Q: The target is a DUF4402 domain-containing protein from Sphingomonadales.

Target sequence: MFLWKTLSVALRPTAAAIALLASGQAIAGPGNTHTTTGVADVTVVEPIGIQNVADLRFGRIVRPTTGGTLTISPAGAVTETGGVTGQSSTPQATNGRGPGAFAVFGDANRYFLIFMPNSTTISNGTANMQVNQFQTNPGAFGPFHRLNNAGYAPLLVGARLNVNANQAVGQYTGNFNVTVLYL

Starting binder sequence: MKRRFSIYKDGKLLLELYFEDDKPIGVELHSKDVKYVNPDPDDPSLFFIANLDPDGKFYVKEEEID

Modelled complex:
């Protein structure tokens, strides 16, 4: 009636002792394990957006006999050179001349940059004029534009229209791309 | 705290912008494709960075610096 003691001892030391010693070494002292904390981090942000509110409109001009320029500032001031001189007083439709306008929206109080082309072309279908020297309203600090507390900023765009001598009559249209970029 | 923003277009460095806390403190141009424009030399706060092409892949790298 004493079979249990010798049999159980032999079976336990063979399997259990080896496994327990291996496990015991994995949990003993600083040399067996090292634990550190990793940090997981994410910031979820509002995407920056831009929407056209008003086209850049050079309005109506009388065809000049010599070449010249007509510039609209972001504030809506009109200046002229060469054969276009005096065209600032040419009658316009209501809101027929003025700067382009965009609404920029995103995260409140965040700075952003604006990228515009050096030039674009407008066409009446057969003839072209170049638009260049794009300008914006002043930023919050130099070129740095900033979204307000509501996540909004106005963007006003002026440019220079280059008019050829005897420019073909008609209605000229064209496009330009505006890219906004978070800082 | 000082920060540097490096602006790339299509893998090319265009400019670096320097901030201290929440204030811009400097700009460095690294491409002739980006121009400094000062529309009023009597008011340097009106200066403007003319861009050359809004089309492309832009990347902004932000780094904390001393």
């Amino acid at each position: 009636m004493f079979l249990w003691k010798t049999l159980s001892v032999a079976l336990r030391p063979t399997a259990a002792a080896i496994a327990l010693l291996a496990s015991g070494q994995a949990i003993a002292g600083p040399g067996n394990t090292h634990t550190t904390t990793g940090v997981a981090d994410v910031t979820v942000v509002e995407p920056i957006g831009i929407q056209n509110v008003a086209d850049l409109r050079f309005g109506r001009i009388v065809r000049p006999t010599t070449g010249g320029t007509l510039t609209i500032s972001p504030a809506g001031a009109v200046t002229e050179t060469g054969g276009v001189t005096g065209q600032s007083s040419t009658p316009q439709a209501t809101n027929g001349r003025g700067p382009g306008a965009f609404a920029v929206f995103g995260d409140a109080n965040r700075y952003f940059l604006i990228f515009m082309p050096n030039s674009t072309t407008i066409s009446n279908g057969t003839a072209n004029m170049q638009v260049n020297q794009f300008q914006t309203n002043p930023g919050a600090f130099g070129p740095f534009h900033r979204l307000n507390n509501a996540g909004y900023a106005p963007l006003l765009v002026g440019a220079r229209l280059n008019v050829n001598a005897n420019q073909a009559v008609g209605q000229y249209t064209g496009n330009f791309n505006v890219t906004v970029l978070y800082l | 705290m000082k920060r540097r923003f490096s602006i790339y277009k299509d893998g090319k460095l265009l400019l670096e912008l320097y901030f201290e806390d929440d204030k811009p403190i400097g700009v460095e141009l690294h491409s002739k494709d980006v121009k400094y424009v000062n529309p009023d030399p009597d008011d340097p706060s009106l200066f403007f960075i003319a861009n050359l092409d809004p089309d492309g892949k832009f990347y902004v790298k932000e780094e904390e610096i001393d």

A: All structures and outcomes here are computed rather than measured, so real binding may differ.

Q: The first trial is Phe47Tyr + Asn51Tyr, in a binder loop and strand 5. The starting design, our incumbent, has no reliable placement on the target, so its contacts are unknown. Is this variant a predicted improvement?

A: No, it's on par. Its placement is also uncertain, and the incumbent stays.

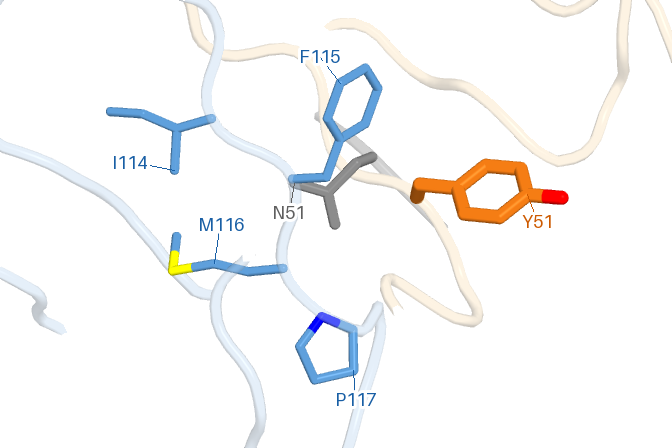
Asn51Tyr is shown with target Ile114, Phe115, Met116 and Pro117, with the old side chain gray, the new one orange and the target's residues blue. The close-ups each come from a single predicted structure, whose polar contacts are dashed; some don't hold up in repeat predictions, and the text doesn't count them.

Q: Does Phe5Ile + Leu17Phe, in binder strands 1 and 2, show enhanced predicted affinity?

A: No, diminished. Neither design docks convincingly, so contacts cannot explain the loss.

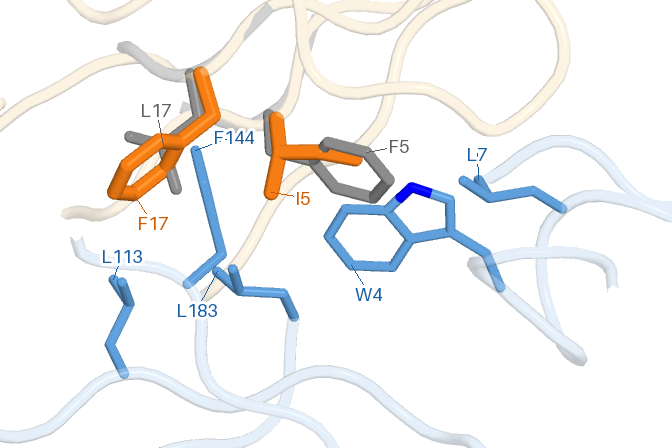
Phe5Ile + Leu17Phe is shown with target Leu113, Phe144 and Leu183, the old binder laid onto the new pose.

Q: Would Asp22Ala + Leu52Lys + Phe58Asn, at two loop positions and in strand 6, be expected to bind any differently?

A: Yes, more weakly. Losing two hydrophobic side chains may hurt, but there is no dependable pose to support that. The starting design remains the incumbent.

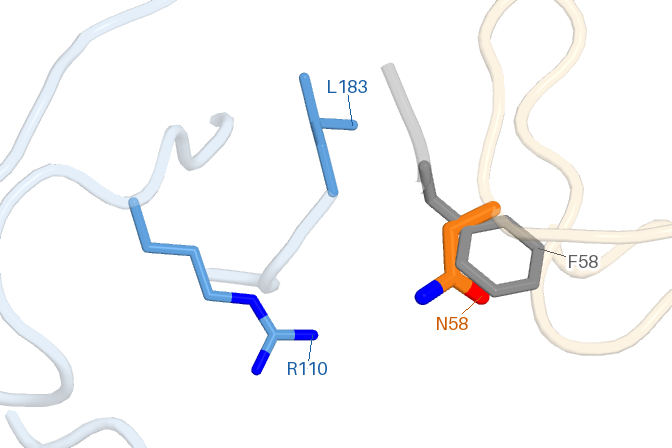
Phe58Asn is shown with target Arg110 and Leu183, the old binder laid onto the new pose.

Q: Lys35Glu + Phe47Tyr + Asn51Tyr adds a strand 4 charge reversal to the earlier tyrosine pair. Is it a predicted improvement?

A: No, it's on par and is not kept, although a pose emerges. Binder Tyr47 rests on target Gly142, Tyr51 grazes target Met116, Pro117 and Asn118, and Glu35 finds no lasting partner.

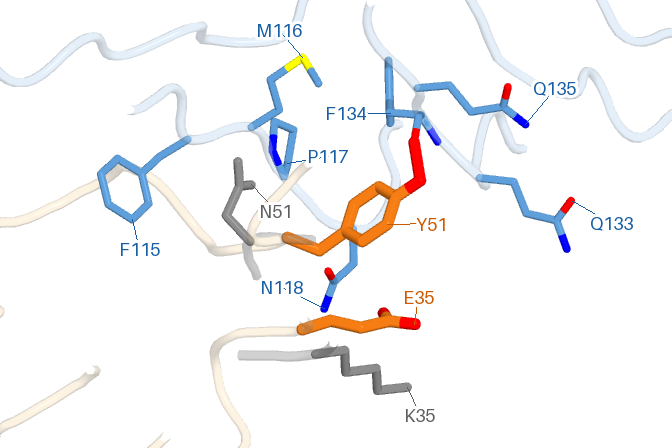
Lys35Glu + Asn51Tyr is shown with target Met116, Pro117, Asn118 and Phe134.

Q: Does Val37Asp + Phe47Tyr + Ala50Phe, in strand 4, a loop and strand 5, enhance predicted affinity over the starting design?

A: Yes, and it becomes the incumbent. Binder Phe50 lies against target Leu113, Phe115 and Pro143, Tyr47 also meets that proline, and Asp37 makes no steady contact. The new ring at 50 plausibly covers a hydrophobic patch that alanine cannot, though no change is isolated.

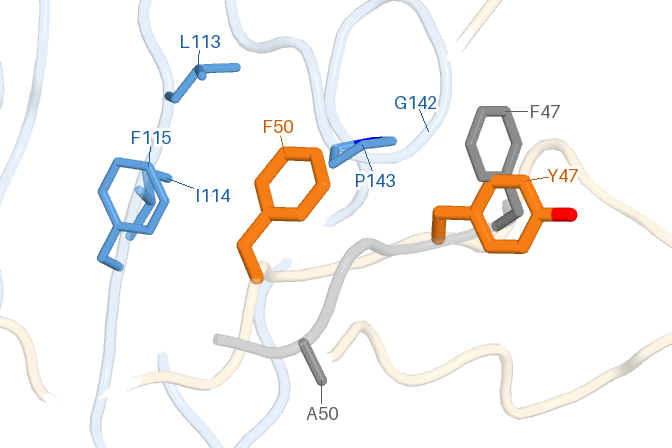
Phe47Tyr + Ala50Phe is shown with target Leu113, Phe115, Gly142 and Pro143.

Q: Binder Asp22 forms a salt bridge with target Arg146 and a backbone hydrogen bond to Tyr111, while binder Phe58 covers target Phe115, Thr179 and Leu181. Would Asp22Lys + Phe58Leu alter predicted binding?

A: Yes, it weakens, and the pose becomes uncertain. Lysine may repel the arginine, and leucine may cover less surface than the ring.

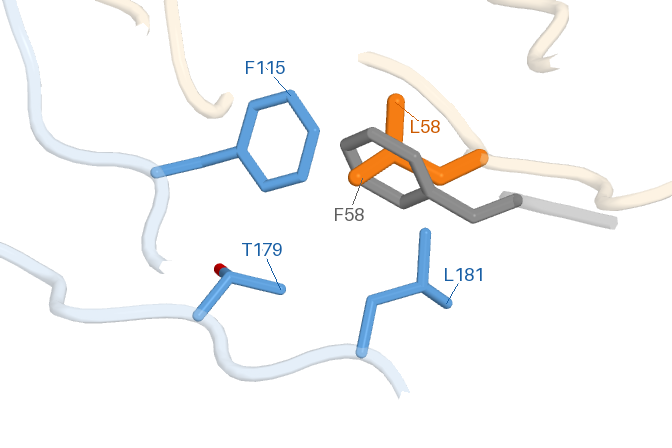
Phe58Leu is shown with target Phe115, Thr179 and Leu181.

Q: Binder Phe5 touches target Leu183, and Phe19, in binder strand 2, touches target Tyr111, Phe144 and Leu183. Is Phe5Arg + Phe19Tyr a predicted improvement?

A: No, it's a large step backward, with no reliable placement. A charge and a hydroxyl are probably costly to bury in this nonpolar patch.

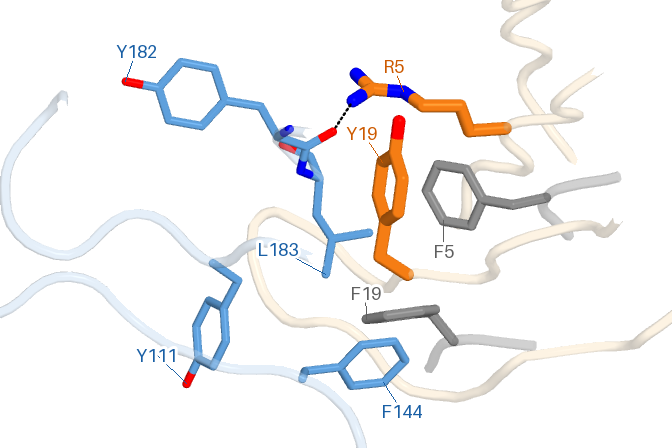
Phe5Arg + Phe19Tyr is shown with target Tyr111, Phe144 and Leu183.

Q: Binder Lys35 brushes target Asn118, and binder Asn51 rests against it. Does Lys35Glu + Asn51Tyr show enhanced predicted affinity?

A: Yes, enhanced, and both changes carry forward. Binder Glu35 hydrogen-bonds to target Asn118, while Tyr51 lies against target Asn118 and Phe134 and hydrogen-bonds to the latter's backbone. On target Phe115, binder Ile7 gains contact and Pro54 loses it. The new hydrogen bonds may explain the gain. This pair brought no benefit in the fourth trial, so it may need binder Phe50 or Asp37 in place.

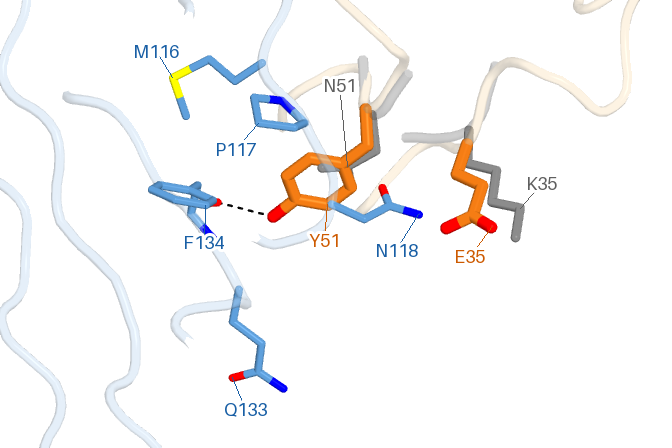
Lys35Glu + Asn51Tyr is shown with target Asn118, Gln133 and Phe134, the old binder laid onto the new pose.

Q: Ile25Pro + Glu35Asp + Tyr51Phe changes both hydrogen-bonding residues and a strand 3 position with no regular target contact. Would predicted binding differ?

A: Yes, it is weaker. Binder Asp35 loses target Asn118, and Phe51 touches only that residue. The pose shifts, with Pro25 meeting target Pro143 and Phe144, and binder Phe19 leaving target Tyr111 and Leu183. The shorter acid and missing hydroxyl likely cost the hydrogen bonds, though proline may also distort its strand.

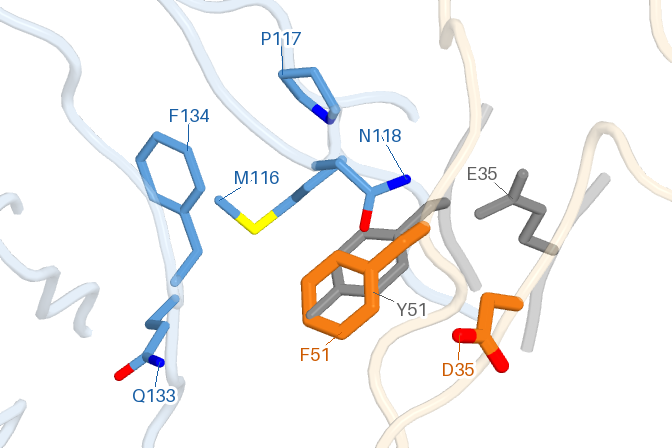
Glu35Asp + Tyr51Phe is shown with target Asn118, Gln133 and Phe134.

Q: In the incumbent's loops, His30 has no steady target partner and Tyr47 now sits on target Pro138. Is His30Tyr + Tyr47Leu a predicted improvement?

A: No, it's a step backward. Binder Tyr30 stays unengaged, Leu47 only skims target Gly142, and binder Lys23 loses target Phe141. Leucine may match this target loop less well than a broad ring.

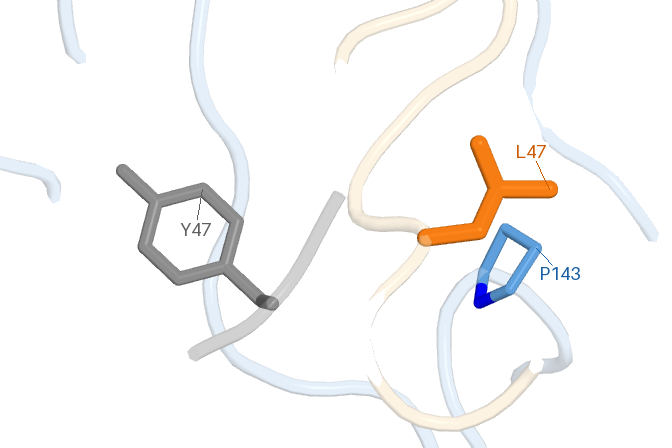
Tyr47Leu is shown with target Pro143, the old binder laid onto the new pose.

Q: Tyr47Phe + Phe48Lys + Lys57Glu changes that tyrosine and two other binder loop residues: Phe48, which grazes target Gly142 and Pro143, and Lys57, which has no lasting contact. Is predicted affinity enhanced?

A: Yes, greatly, making this the incumbent. Binder Phe47 settles against target Asn137, Pro138, Gly142 and Pro143, while Lys48 just brushes that last proline and Glu57 stays unengaged. Binder Tyr36 gains target Pro143, and binder Pro39 and Asp40 reach target Gln133, although binder Glu35 loses its hydrogen bond and Val27 its contact. A ring without a hydroxyl may nestle better among the prolines, but any of the three changes could contribute.

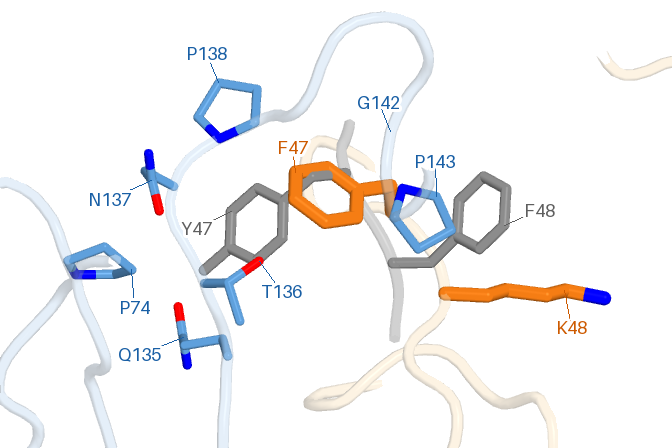
Tyr47Phe + Phe48Lys is shown with target Asn137, Pro138, Gly142 and Pro143.

Q: Binder Phe5 touches target Leu183, binder Leu17 touches target Leu113, Phe144 and Leu183, and Lys23 in binder strand 3 touches target Phe141. Would Phe5Leu + Leu17Ser + Lys23Arg be expected to bind differently?

A: Yes, far more weakly. In a shifted pose, binder Leu5 keeps its partner, Ser17 retains only target Phe144, and Arg23 disengages. Small, polar serine probably leaves the hydrophobic patch poorly covered, though its effect is not isolated.

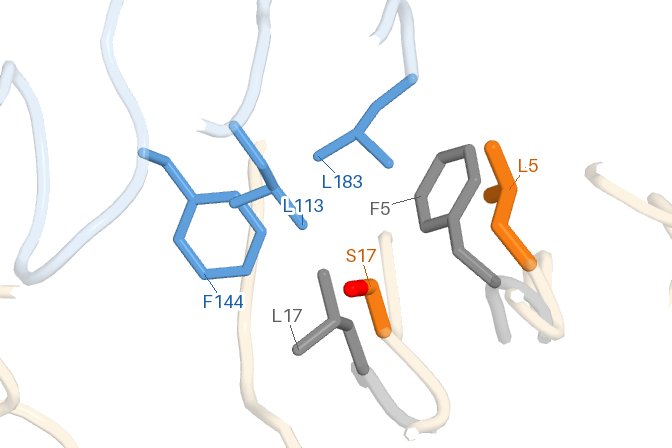
Phe5Leu + Leu17Ser is shown with target Leu113, Phe144 and Leu183.

Q: In binder strand 4, Glu35 grazes target Asn118 and Tyr36 rests on target Pro143, while Glu62 in strand 6 has no steady partner. Is Glu35Lys + Tyr36Arg + Glu62Ser a predicted improvement?

A: No, it's a step backward. None of the new residues holds a contact, and binder Pro39 leaves target Gln133 and Gln135. Losing the ring against proline may loosen this edge.

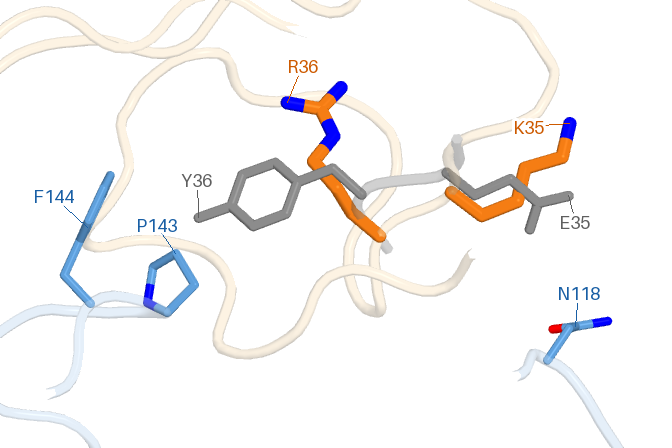
Glu35Lys + Tyr36Arg is shown with target Asn118, Pro143 and Phe144.

Q: Binder Lys23 touches target Phe141, and Phe47 sits against the same target loop. Binder Leu52 meets target Phe115 and shares a backbone hydrogen bond with Met116. Does Lys23Phe + Phe47His + Leu52Tyr enhance predicted affinity?

A: No, it is sharply diminished. Binder Phe23 and Tyr52 keep their predecessors' contacts, but His47 scarcely reaches target Gly142, and binder Pro39 loses target Gln133. That suggests the smaller, more polar histidine is the main liability.

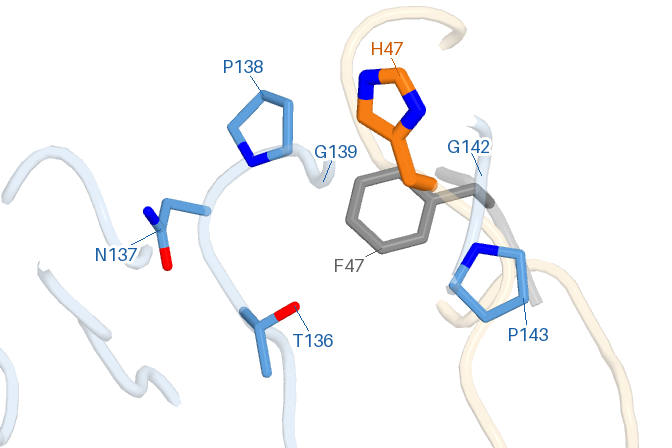
Phe47His is shown with target Asn137, Pro138, Gly142 and Pro143.

Q: Phe47Glu + Leu52Tyr + Phe58Val revisits two of those positions and replaces the binder ring on target Phe115, Thr179 and Leu181. Would predicted binding differ?

A: Yes, it is far weaker, with no trustworthy pose. Glutamate likely suits the target's prolines poorly, and valine may be too short to replace the ring at 58.

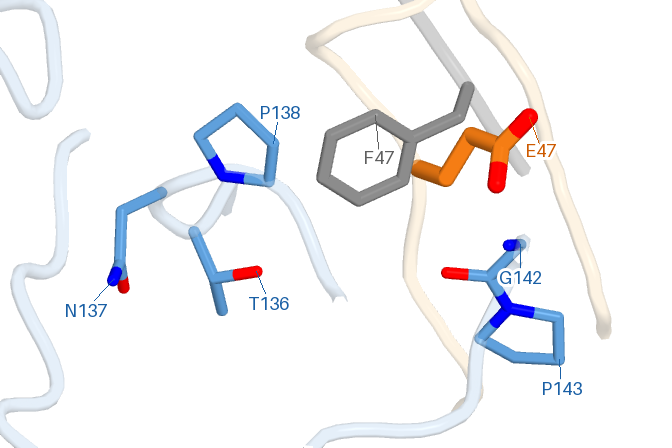
Phe47Glu is shown with target Asn137, Pro138, Gly142 and Pro143.

Q: Binder Leu17 sits on target Leu113, Phe144 and Leu183, binder loop residue Leu46 skims target Gln135, and Tyr51 engages target Asn118 and Phe134. Is Leu17Phe + Leu46Met + Tyr51Ile a predicted improvement?

A: No, it's a large step backward, and the placement becomes unclear. Isoleucine cannot make tyrosine's side-chain hydrogen bond, and phenylalanine may crowd position 17, which would also fit the second trial.

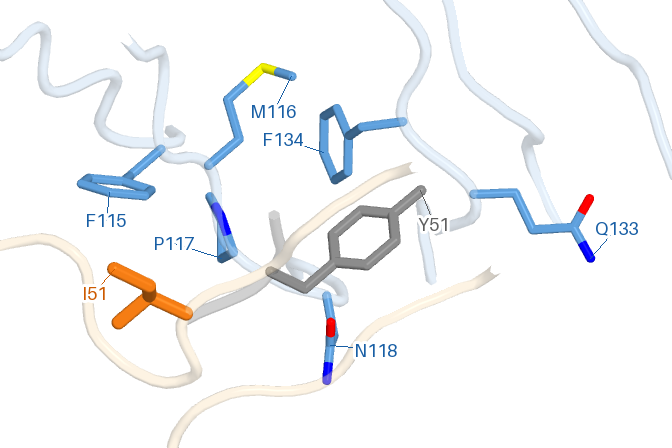
Tyr51Ile is shown with target Asn118, Gln133 and Phe134.

Q: Lys32Asp + Phe50Thr + Tyr51Trp changes an unengaged binder loop lysine, the ring now on target Phe115, Pro143 and Phe144, and that same tyrosine. Is predicted affinity enhanced?

A: No, greatly diminished, with no dependable pose. Threonine probably leaves a hydrophobic gap, and bulky tryptophan may not reproduce tyrosine's hydrogen bond.

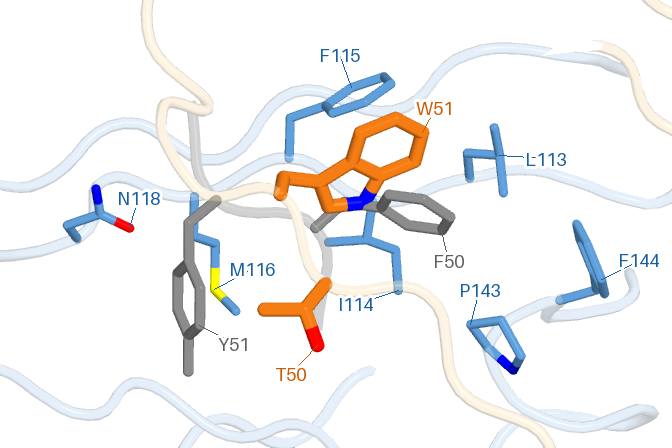
Phe50Thr + Tyr51Trp is shown with target Phe115, Asn118, Pro143 and Phe144.

Q: Which design is best overall?

A: The one from the eleventh trial, predicted to bind far better than the start, with a confidently modelled interface. It carries Lys35Glu + Val37Asp + Phe48Lys + Ala50Phe + Asn51Tyr + Lys57Glu, with position 47 back to phenylalanine.

Final binder sequence: MKRRFSIYKDGKLLLELYFEDDKPIGVELHSKDVEYDNPDPDDPSLFKIFYLDPDGEFYVKEEEID

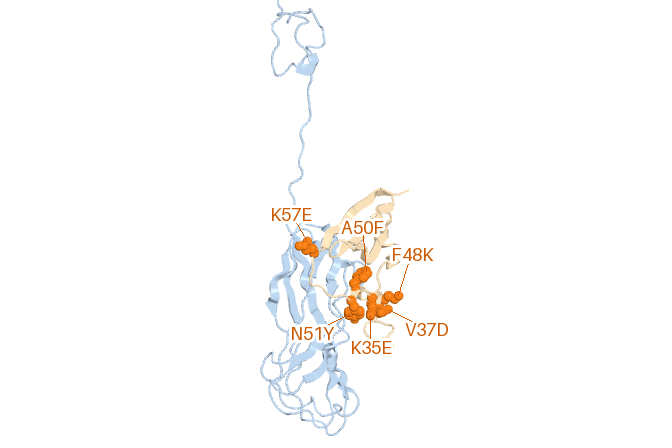
The final complex is shown with the target pale blue, the binder pale orange and the side chains that differ from the start as orange spheres.

Q: What does this target want from a binder?

A: The predictions favor a broad hydrophobic face. Binder Phe50 covers target Phe115, Pro143 and Phe144, binder Phe47 fits the target loop around Pro138 and Gly142, and binder Tyr36 adds a ring on target Pro143. Binder Phe5, Leu17 and Phe19 gather around target Leu183, while binder Leu52 and Phe58 meet target Phe115.

They also favor a few polar anchors: binder Tyr51 bonding to the backbone of target Phe134, binder Asp22 opposite target Arg146, and backbone pairing between binder Leu52 and target Met116.

They disfavor charge at binder position 5, serine or phenylalanine at 17, and replacing the acid at 22. They also disfavor leucine, histidine or glutamate at 47, smaller side chains at 50 and 58, and giving up the tyrosines at 36 and 51. Because the changes come in groups, each single-position preference remains an inference.